Scientist: The target is the microcin J25-processing protein McjB C-terminal domain-containing protein from Actinomycetes: MNRPLDAARPRLSPRRRLPARTAVAAACLLARLSPRHLRAVLSLLRRGARPATHDQALAARRDVTATSTLCAGRYCLQRSLAVVLLCRLRGTWPAWCTGVRMPPFAAHAWVEVDGRPVGEPEDVATYHVLITVPPK

The starting antibody Fv, numbered sequentially along its heavy (HC) and light (LC) chains, is: VH: EVQLVESGGGLVQPGRSLRLSCTTSGFTFSLYGMSWFRQAPGKGLEWVGFIDNPSYGSTAEYAAFVKGRFTISRDDSRSIAYLQMTSLKPEDTAVYYCSREGDPKIGFQYWGQGTLVTVSS VL: DILMTQTPLSLSVTPGQPASISCKSSQSLLYWEIVNPLYWYLQKPGQSPQLLIYEASKRASGVPERFSGSGSGTDFTLKIRRVEAEDVGVYYCMQVLQTPLTFGQGTKVEIK

The predicted pose of the binder on its target:
């Protein structure tokens, strides 16, 4: 299922672009892990981070989509992981979530703050959460 | 609370058409997909088809046995889903149910009471 | 298409005795090593289907604790620890992993 993002992406300064690209690269590697290993790695990485605010998570999401056509498109797992990693580089952690809806069967990954999905269409709230790695 | 009410059933001759309605209330209709199911008298449950919510383009999918004869649509402003049936056959005789796609924690929890369609010459 | 096979198709149970219903799928329902989109319904005489179990093992809201679901992959079981008179009806399993959504044939449970 294709969930289009805004095709017109704002340009980032080089100082914001490098951390975002680094987070995207790391996210692509993490996306290859099994669900159990992914949960374990994210649980370790969140240690020491403060809970993100909605604005912090949204800013990270915008930076990720501005620097990566993959993350601007339909690769929701890589996008959500890059957002959480970028937040971590900035000292914070949003809740990382993945879930399903039925029917038709669909899977999605996103981040939340205070139980609200960040930068997602309203219908994401209808997904059944399978895994969450919230701030600690 | 969440309500779904099917209507439009009745006795029709083979080859004719009938439109069923699923009137909903108690939830934000546009956030959910809707399925139609049927049950022939004395028989088991059978999925007829599905229509997705507008975020997925309100696209529809159908079981093989009804593809080409039935059309599922939705009117999000009125919170109504429709099942348009054409070229009806005696084997389409059944109670037809609508059901909302599951909320985040459960699947098809909410079903209407059903509406009987009898196709007989 | 995913074929769902229920056994037995009919079951007579003395009140207070346990009941067990099997549902087998023609292919694994396990998604991402975590979830089995397999649902159990009870249709009481003259009523619409009501959800008992979602995701193979989770009880729906308001469903008595005597109902439990188990299994993964292709083999699933619904158990009723102590059957009561109100449990009479036809039980269905349904997979929602992929379209077309498919049901088992149903298991009629009667009190004897």
């Amino acid at each position: 299922m294709n969930r289009p993002l805004d095709a017109a992406r704002p340009r980032l300064s080089p100082r914001r672009r490098l951390p975002a690209r680094t987070a995207v690269a790391a996210a692509c590697l993490l996306a290859r892990l099994s669900p159990r290993h992914l949960r374990a790695v994210l649980s370790l990485l969140r240690r020491g981070a403060r809970p993100a605010t909605h604005d912090q998570a949204l800013a990270a999401r915008r930076d990720v989509t501005a620097t990566s056509t993959l993350c601007a498109g339909r690769y929701c797992l890589q996008r959500s992981l890059a957002v959480v990693l970028l937040c971590r580089l900035r000292g914070t952690w949003p809740a990382w979530c993945t879930g399903v809806r039925m029917p038709p069967f669909a899977a999605h990954a996103w981040v939340e703050v205070d139980g609200r999905p960040v930068g997602e269409p309203e219908d994401v709230a209808t997904y059944h959460v399978l895994i969450t790695v919230p701030p600690k | 609370e969440v309500q779904l009410v099917e209507s439009g059933g009745g006795l029709v001759q083979p080859g004719r058409s009938l439109r069923l309605s699923c009137t909903t209330s108690g939830f934000t209709f546009s956030l959910y997909g809707m399925s139609w199911f049927r049950q022939a008298p004395g028989k088991g449950l059978e999925w007829v088809g599905f229509i997705d919510n507008p975020s997925y383009g309100s696209t529809a999918e159908y079981a093989a046995f009804v593809k080409g004869r039935f059309t599922i649509s939705r009117d999000d402003s009125r919170s109504i889903a429709y099942l348009q049936m054409t070229s009806l056959k005696p084997e389409d005789t059944a109670v037809y149910y609508c059901s909302r796609e599951g909320d985040p924690k459960i699947g098809f929890q909410y079903w209407g009471q059903g509406t009987l369609v009898t196709v007989s010459s | 298409d995913i074929l769902m096979t229920q056994t037995p198709l009919s079951l007579s149970v003395t009140p207070g005795q346990p009941a067990s219903i099997s549902c087998k799928s023609s292919q694994s329902l396990l998604y991402w090593e975590i979830v089995n989109p397999l649902y159990w319904y009870l249709q009481k005489p003259g009523q619409s289907p009501q959800l008992l179990i979602y995701e193979a093992s989770k009880r729906a809201s308001g469903v008595p604790e005597r109902f439990s679901g188990s299994g993964s992959g292709t083999d699933f079981t619904l158990k009723i620890r102590r059957v009561e008179a109100e449990d009479v009806g036809v039980y269905y399993c349904m997979q929602v992993l992929q379209t077309p959504l498919t049901f088992g044939q149903g298991t009629k449970v009667e009190i004897k």

Colleague: Every structure and outcome here comes from prediction, with nothing measured.

Scientist: What happens with HC Asn53Thr in CDR-H2 and HC Glu101Gln in CDR-H3?

Colleague: Predicted affinity is higher, and this mutant becomes the working design. HC Thr53 hydrogen-bonds to target Asp123, which the asparagine only grazes. HC Gln101 gives up a salt bridge to target Arg101 but still rests against it. The new bond may outweigh that loss, though neither substitution is tested alone.

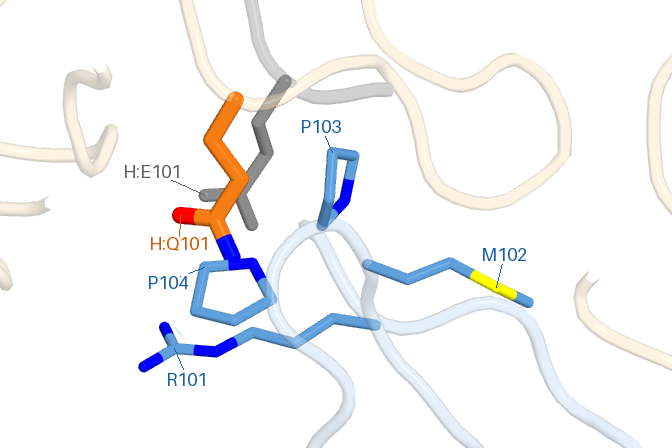
HC Glu101Gln near target Arg101 to Pro104, with the old side chain gray, the new one orange and target residues blue. Here and below, any dashes link polar atoms that lie close in one sampled model; some don't hold up in repeat predictions, and the text doesn't count them.

Scientist: And HC Gly107Gln in CDR-H3 with LC Tyr31Leu in CDR-L1?

Colleague: That pair is computed to be unfavorable. LC Tyr31 covers target Val100, Phe105 and Ala107, whereas leucine meets Phe105 and Leu130. HC Gln107 adds little contact, the binder shifts, and HC Thr53 loses its hydrogen bond. This nonpolar patch may prefer a broad ring.

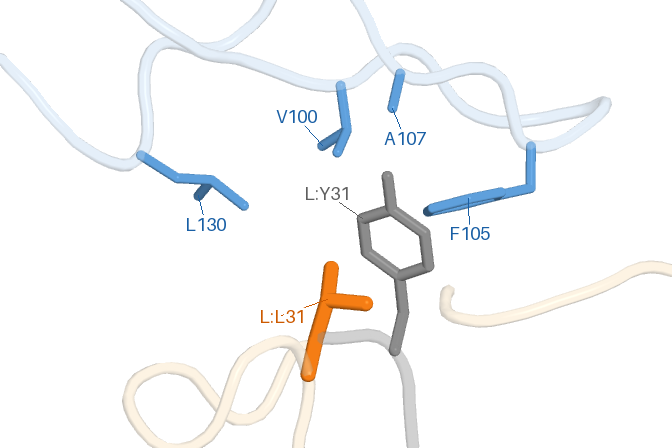
LC Tyr31Leu beside target Val100, Phe105, Ala107 and Leu130.

Scientist: What about HC Leu31Arg, Tyr32Thr, Tyr56Arg and Pro104Leu, across all three heavy-chain loops?

Colleague: The mutant is less likely to bind, by the model. HC Arg31 and HC Arg56 form salt bridges with target Glu122 and Asp123, respectively. However, HC Arg56 puts positive charge beside target Arg101, where tyrosine packs, so repulsion may offset the gains. HC Thr32 loses target Thr126, and HC Leu104 moves to target Ala125 as the pose changes.

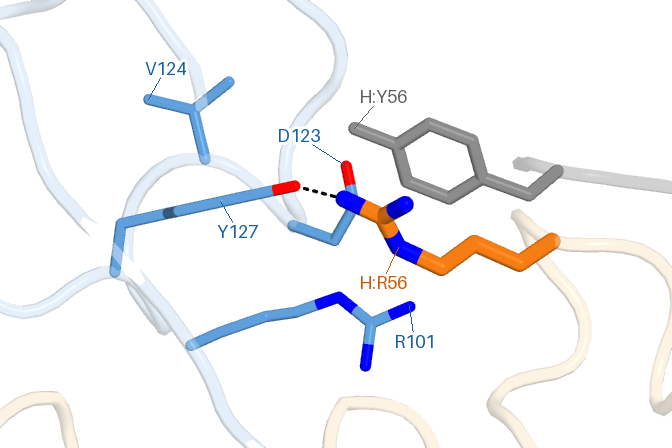
HC Tyr56Arg with target Arg101, Asp123, Val124 and Tyr127.

Scientist: Suppose we combine HC Tyr32Lys and Tyr56Trp with LC Glu55Ile in CDR-L2 and LC Leu97Asp in CDR-L3?

Colleague: Predicted affinity is lower. HC Trp56 retains target Arg101, adds Tyr127 and hydrogen-bonds to Asp123, but HC Lys32 loses the tyrosine's contact with target Thr126. LC Ile55 trades target Met102 for His128, while LC Asp97 brings charge near target Phe105. The cost cannot be assigned to one substitution.

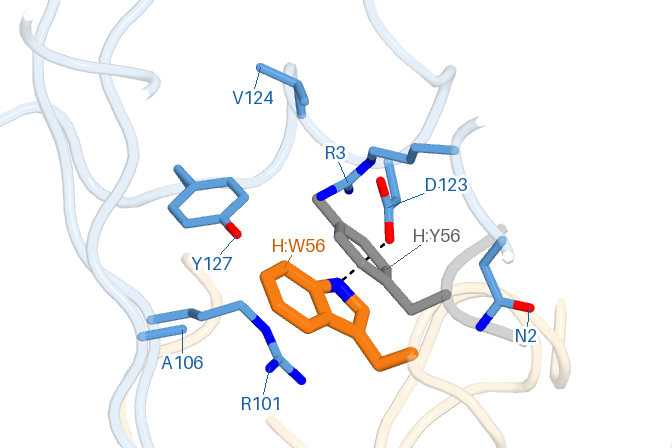
HC Tyr56Trp among target residues including Arg101, Asp123 and Tyr127.

Scientist: How do HC Ser55Gly and Tyr56Asn in CDR-H2 fare with LC Glu55Lys and Leu97Met?

Colleague: Together they are computed to be unfavorable. The smaller CDR-H2 side chains make little or no contact, giving up the packing against target Arg101. LC Lys55 hydrogen-bonds to target His128 and LC Met97 stays marginal. The binder also repositions, taking HC Leu31 and HC Tyr32 off target Glu122, Asp123 and Thr126.

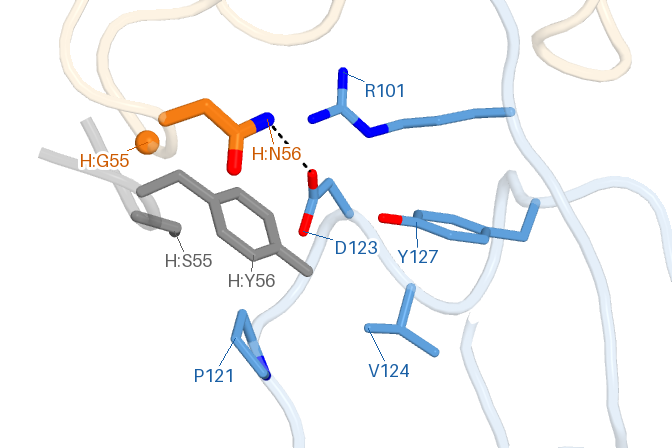
HC Tyr56Asn and Ser55Gly near target Arg101, Pro121, Asp123 and Tyr127.

Scientist: What of HC Pro104Leu in CDR-H3 with LC Ile34Lys in CDR-L1?

Colleague: By the model, binding is less likely. HC Leu104 keeps the proline's contacts with target Thr126, Tyr127 and His128. LC Lys34 exchanges packing against target Pro35 and Ile131 for a hydrogen bond to the Leu130 backbone, and other light-chain contacts fall away. Lost nonpolar contact is a plausible cause.

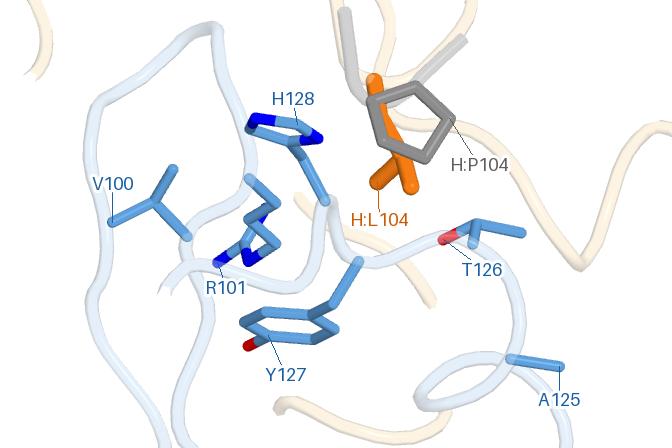
HC Pro104Leu beside target residues including Thr126, Tyr127 and His128.

Scientist: And HC Phe50Asp alone, in CDR-H2?

Colleague: It lowers predicted affinity. The phenylalanine lies against target Pro104, while aspartate only brushes target Pro103. Aromatic rings pack well against proline, and a short, charged side chain is probably a poor replacement, even with LC Glu55 regaining a hydrogen bond to target His128.

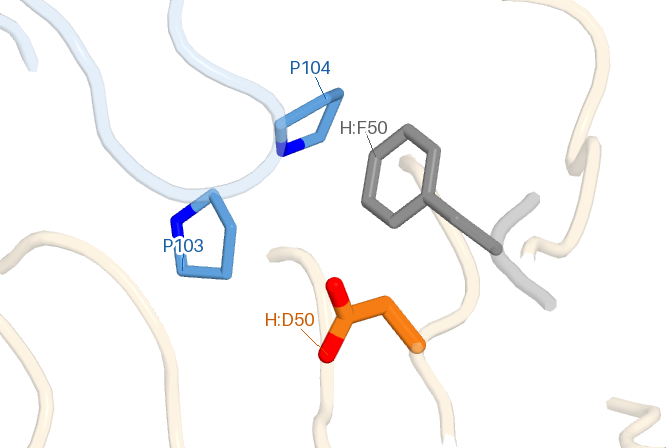
HC Phe50Asp with target Pro103 and Pro104.

Scientist: What comes of HC Ser55Ala, Gly107Glu and Phe108Leu, plus LC Leu101Glu in CDR-L3?

Colleague: Predicted affinity is about the same, so the working design stays. HC Ala55 remains peripheral, HC Glu107 has no stable contact, and HC Leu108 loses the phenylalanine's contact with target Pro103. LC Glu101 meets target Pro104 instead of Pro103. These positions may be tolerant, or their effects may cancel.

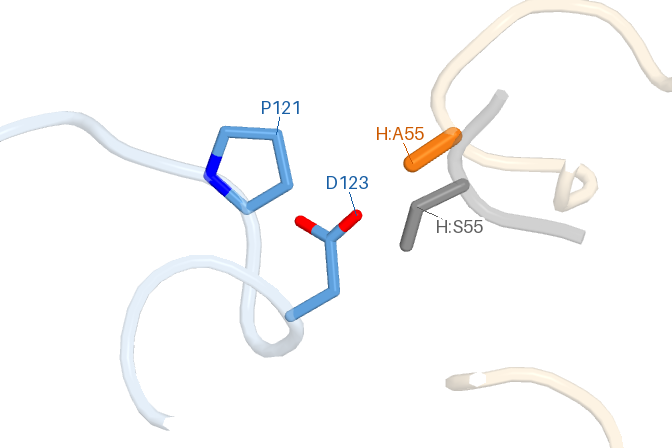
HC Ser55Ala near target Pro121 and Asp123.

Scientist: How about HC Phe50Tyr and Thr53Gly, both in CDR-H2?

Colleague: The model finds this mutant less likely to bind. HC Tyr50 preserves the ring contact with target Pro104, but HC Gly53 has no hydroxyl to bond with target Asp123. HC Tyr56 picks up a bond to that aspartate, apparently without compensating. Losing threonine is the likelier cause, although it is not isolated.

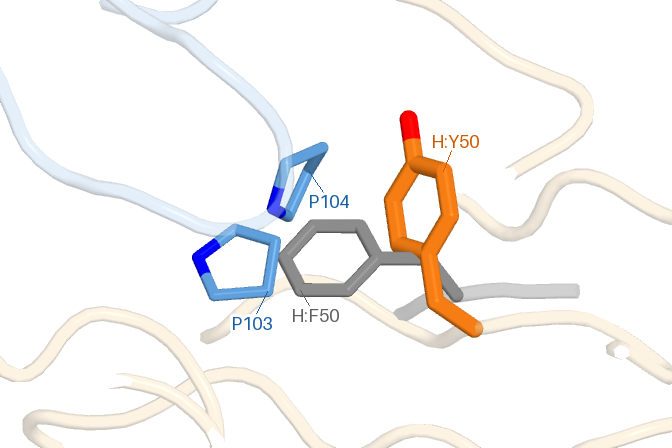
HC Phe50Tyr beside target Pro103 and Pro104.

Scientist: And HC Leu31Gly in CDR-H1 with LC Leu101Arg?

Colleague: Predicted affinity is far lower. In the working design, HC Leu31 lies against target Glu122 and Asp123, and LC Leu101 against target Pro103. The mutant cannot be placed reliably, so its contacts are unknown. Disturbing two separate supports at once may be too much.

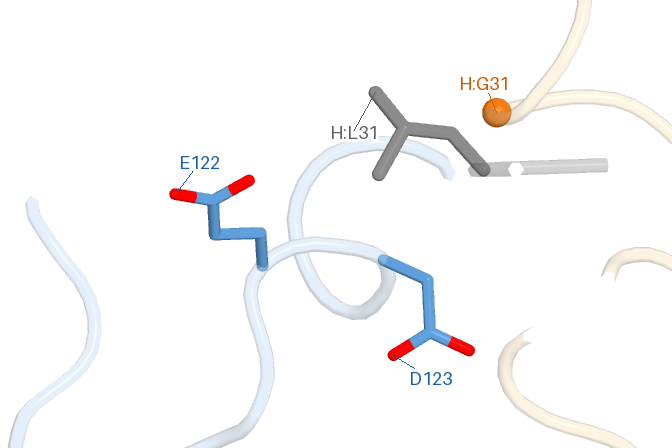
HC Leu31Gly with target Glu122 and Asp123.

Scientist: What about HC Tyr32Val and Gly102Lys, with LC Tyr31His and Tyr39Leu in CDR-L1?

Colleague: This set is computed to be unfavorable. HC Val32 loses target Thr126, LC Leu39 loses target Met102, and LC His31 keeps only Phe105 of its target patch. HC Lys102, in CDR-H3, finds no lasting partner. The smaller replacements seem unable to span the gaps the tyrosines fill.

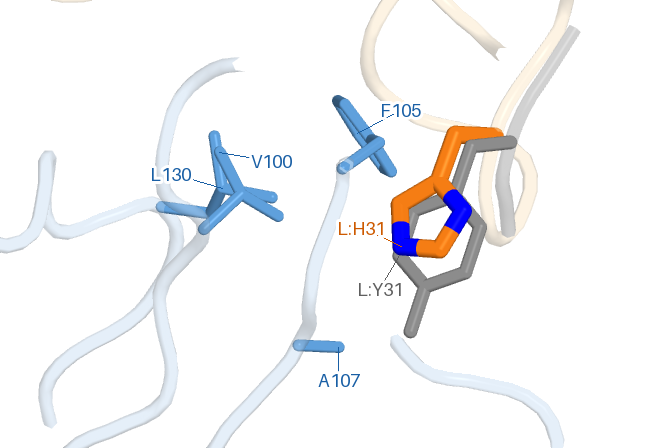
LC Tyr31His near target Val100, Phe105, Ala107 and Leu130.

Scientist: Suppose HC Thr53Tyr is paired with LC Val96Trp in CDR-L3?

Colleague: Binding is predicted to be less likely. HC Tyr53 still hydrogen-bonds to target Asp123. LC Val96 fits against target Met102 and Pro103 and makes a backbone hydrogen bond with Phe105, but tryptophan retains only Met102. Its bulk may disrupt that fit, and contacts rearrange elsewhere too.

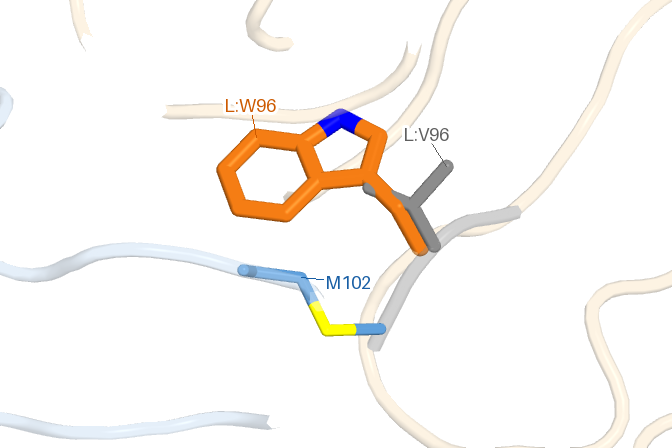
LC Val96Trp beside target Met102, with the old binder overlaid on the new pose.

Scientist: And HC Tyr32Asn in CDR-H1 with LC Glu33His in CDR-L1?

Colleague: Here predicted affinity is lower. LC His33 makes fuller contact with target Pro35, but HC Asn32 loses target Thr126, and some light-chain packing on target Met102 and Pro103 disappears. Threonine, lysine and valine at HC 32 also lose Thr126, suggesting that tyrosine matters, though each comes with other substitutions.

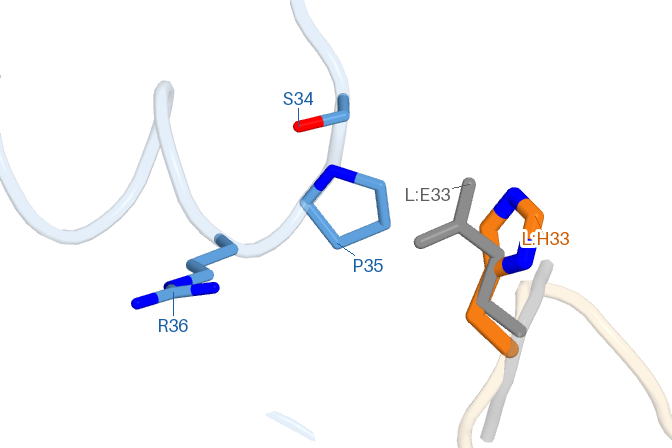
LC Glu33His with target Ser34, Pro35 and Arg36.

Scientist: What does HC Phe108Glu do alone, in CDR-H3?

Colleague: It is computed to be favorable and joins the working design. The phenylalanine touches target Pro103, whereas glutamate has no persistent contact with the target. The contacts do not explain the gain.

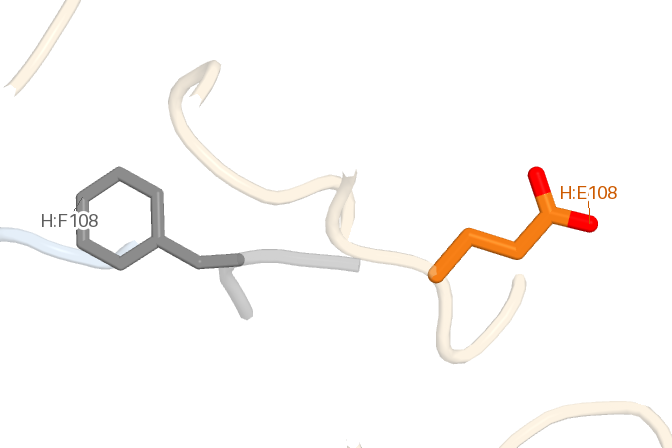
HC Phe108Glu, with the old binder overlaid on the new pose and no target residue near enough to draw.

Scientist: From there, what about HC Leu31Gly, Tyr32Phe and Tyr56Leu with LC Leu101Ile?

Colleague: That mutant is far less likely to bind, by the model. Both altered CDR-H1 residues disengage, and HC Leu56 exchanges target Arg101 and a hydrogen bond to Tyr127 for contact with Asp123. LC Ile101 meets target Pro103 instead of Pro104, while HC Gly102 loses its backbone bond to target Met102. HC Leu31Gly also features in the earlier large drop, which makes it a suspect.

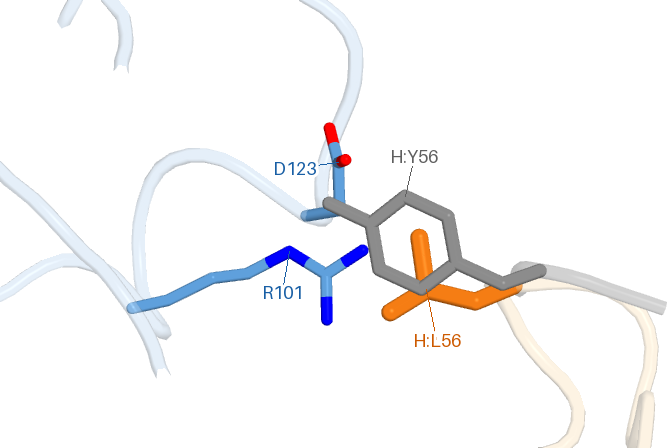
HC Tyr56Leu near target Arg101 and Asp123, with the old binder overlaid on the new pose.

Scientist: And LC Ile34Leu by itself?

Colleague: Predicted affinity is essentially unchanged, and isoleucine stays. Leucine keeps target Pro35 and Ile131 and adds Leu130. Either aliphatic side chain appears to suit this nonpolar surface.

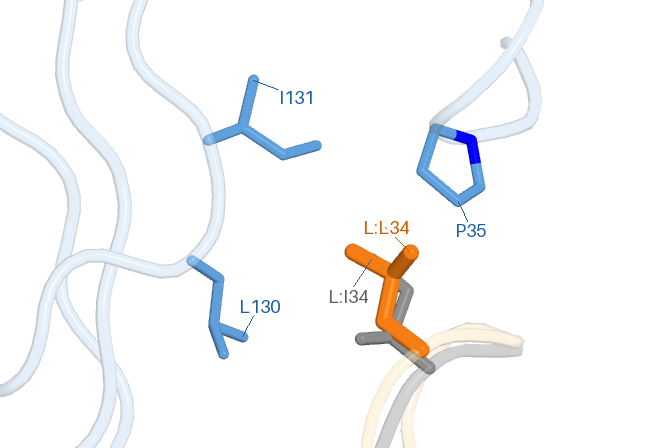
LC Ile34Leu beside target Pro35, Leu130 and Ile131.

Scientist: How does HC Ser35Asn in CDR-H1 fare with LC Glu33Asp, Glu55Ile and Leu101Ile?

Colleague: Predicted affinity is higher, and all four enter the working design. Where serine only skims target Pro104, the longer HC Asn35 hydrogen-bonds to the target's Pro103 backbone. LC Ile101 now spans both prolines, LC Ile55 keeps target Met102, and LC Asp33 eases off target Pro35. HC Gln101 also gains a hydrogen bond to target Arg101. A closer fit around this target loop may explain the shared gain.

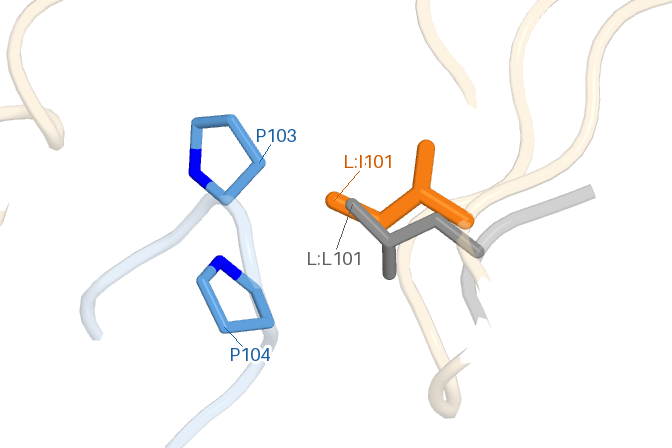
LC Leu101Ile with target Pro103 and Pro104.

Scientist: Which design comes out best overall?

Colleague: The one carrying HC Ser35Asn, Asn53Thr, Glu101Gln and Phe108Glu with LC Glu33Asp, Glu55Ile and Leu101Ile. Its predicted affinity is far higher than the starting design's, with moderate confidence in the modelled interface.

Its sequence is: VH: EVQLVESGGGLVQPGRSLRLSCTTSGFTFSLYGMNWFRQAPGKGLEWVGFIDTPSYGSTAEYAAFVKGRFTISRDDSRSIAYLQMTSLKPEDTAVYYCSRQGDPKIGEQYWGQGTLVTVSS VL: DILMTQTPLSLSVTPGQPASISCKSSQSLLYWDIVNPLYWYLQKPGQSPQLLIYIASKRASGVPERFSGSGSGTDFTLKIRRVEAEDVGVYYCMQVLQTPITFGQGTKVEIK

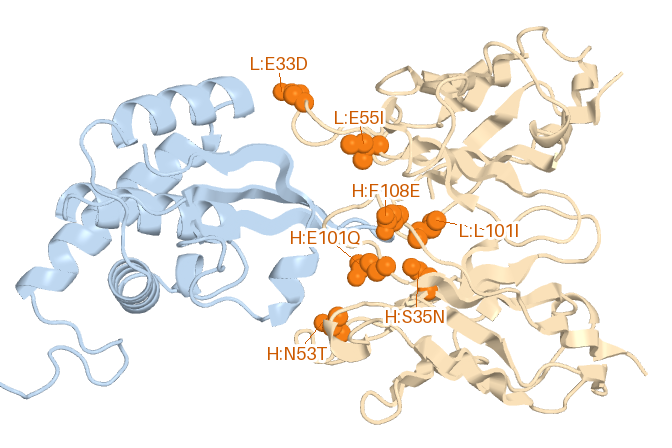
The final complex, with the target pale blue, the binder pale orange and side chains that differ from the start as orange spheres.

Scientist: So what does this target want from a binder?

Colleague: The predictions favor a close fit around the target loop from Arg101 to Phe105. Its methionine and prolines take aliphatic side chains at LC 55, 96 and 101 and rings at HC 50 and LC 39. HC Asn35 and HC Gly102 bond to its backbone, while its arginine pairs with acidic HC Asp52 and neutral HC Gln101.

Around that loop, they favor HC Leu31, Tyr32, Thr53 and Tyr56 against the target stretch from Glu122 to Tyr127. Aromatic LC Tyr31 and LC Trp32, with isoleucine or leucine at LC 34, cover the target's nonpolar Phe105, Ala107, Pro35 and Ile131. Glutamate is preferred to phenylalanine at HC 108, for no evident contact reason.

The clearest thing to avoid is aspartate at HC 50. With less certainty, because the substitutions come in groups, the predictions also disfavor glycine at HC 31 or 53, replacing the contacting tyrosines, a bulky residue at LC 96, and positive charge at HC 56, LC 34 or LC 101.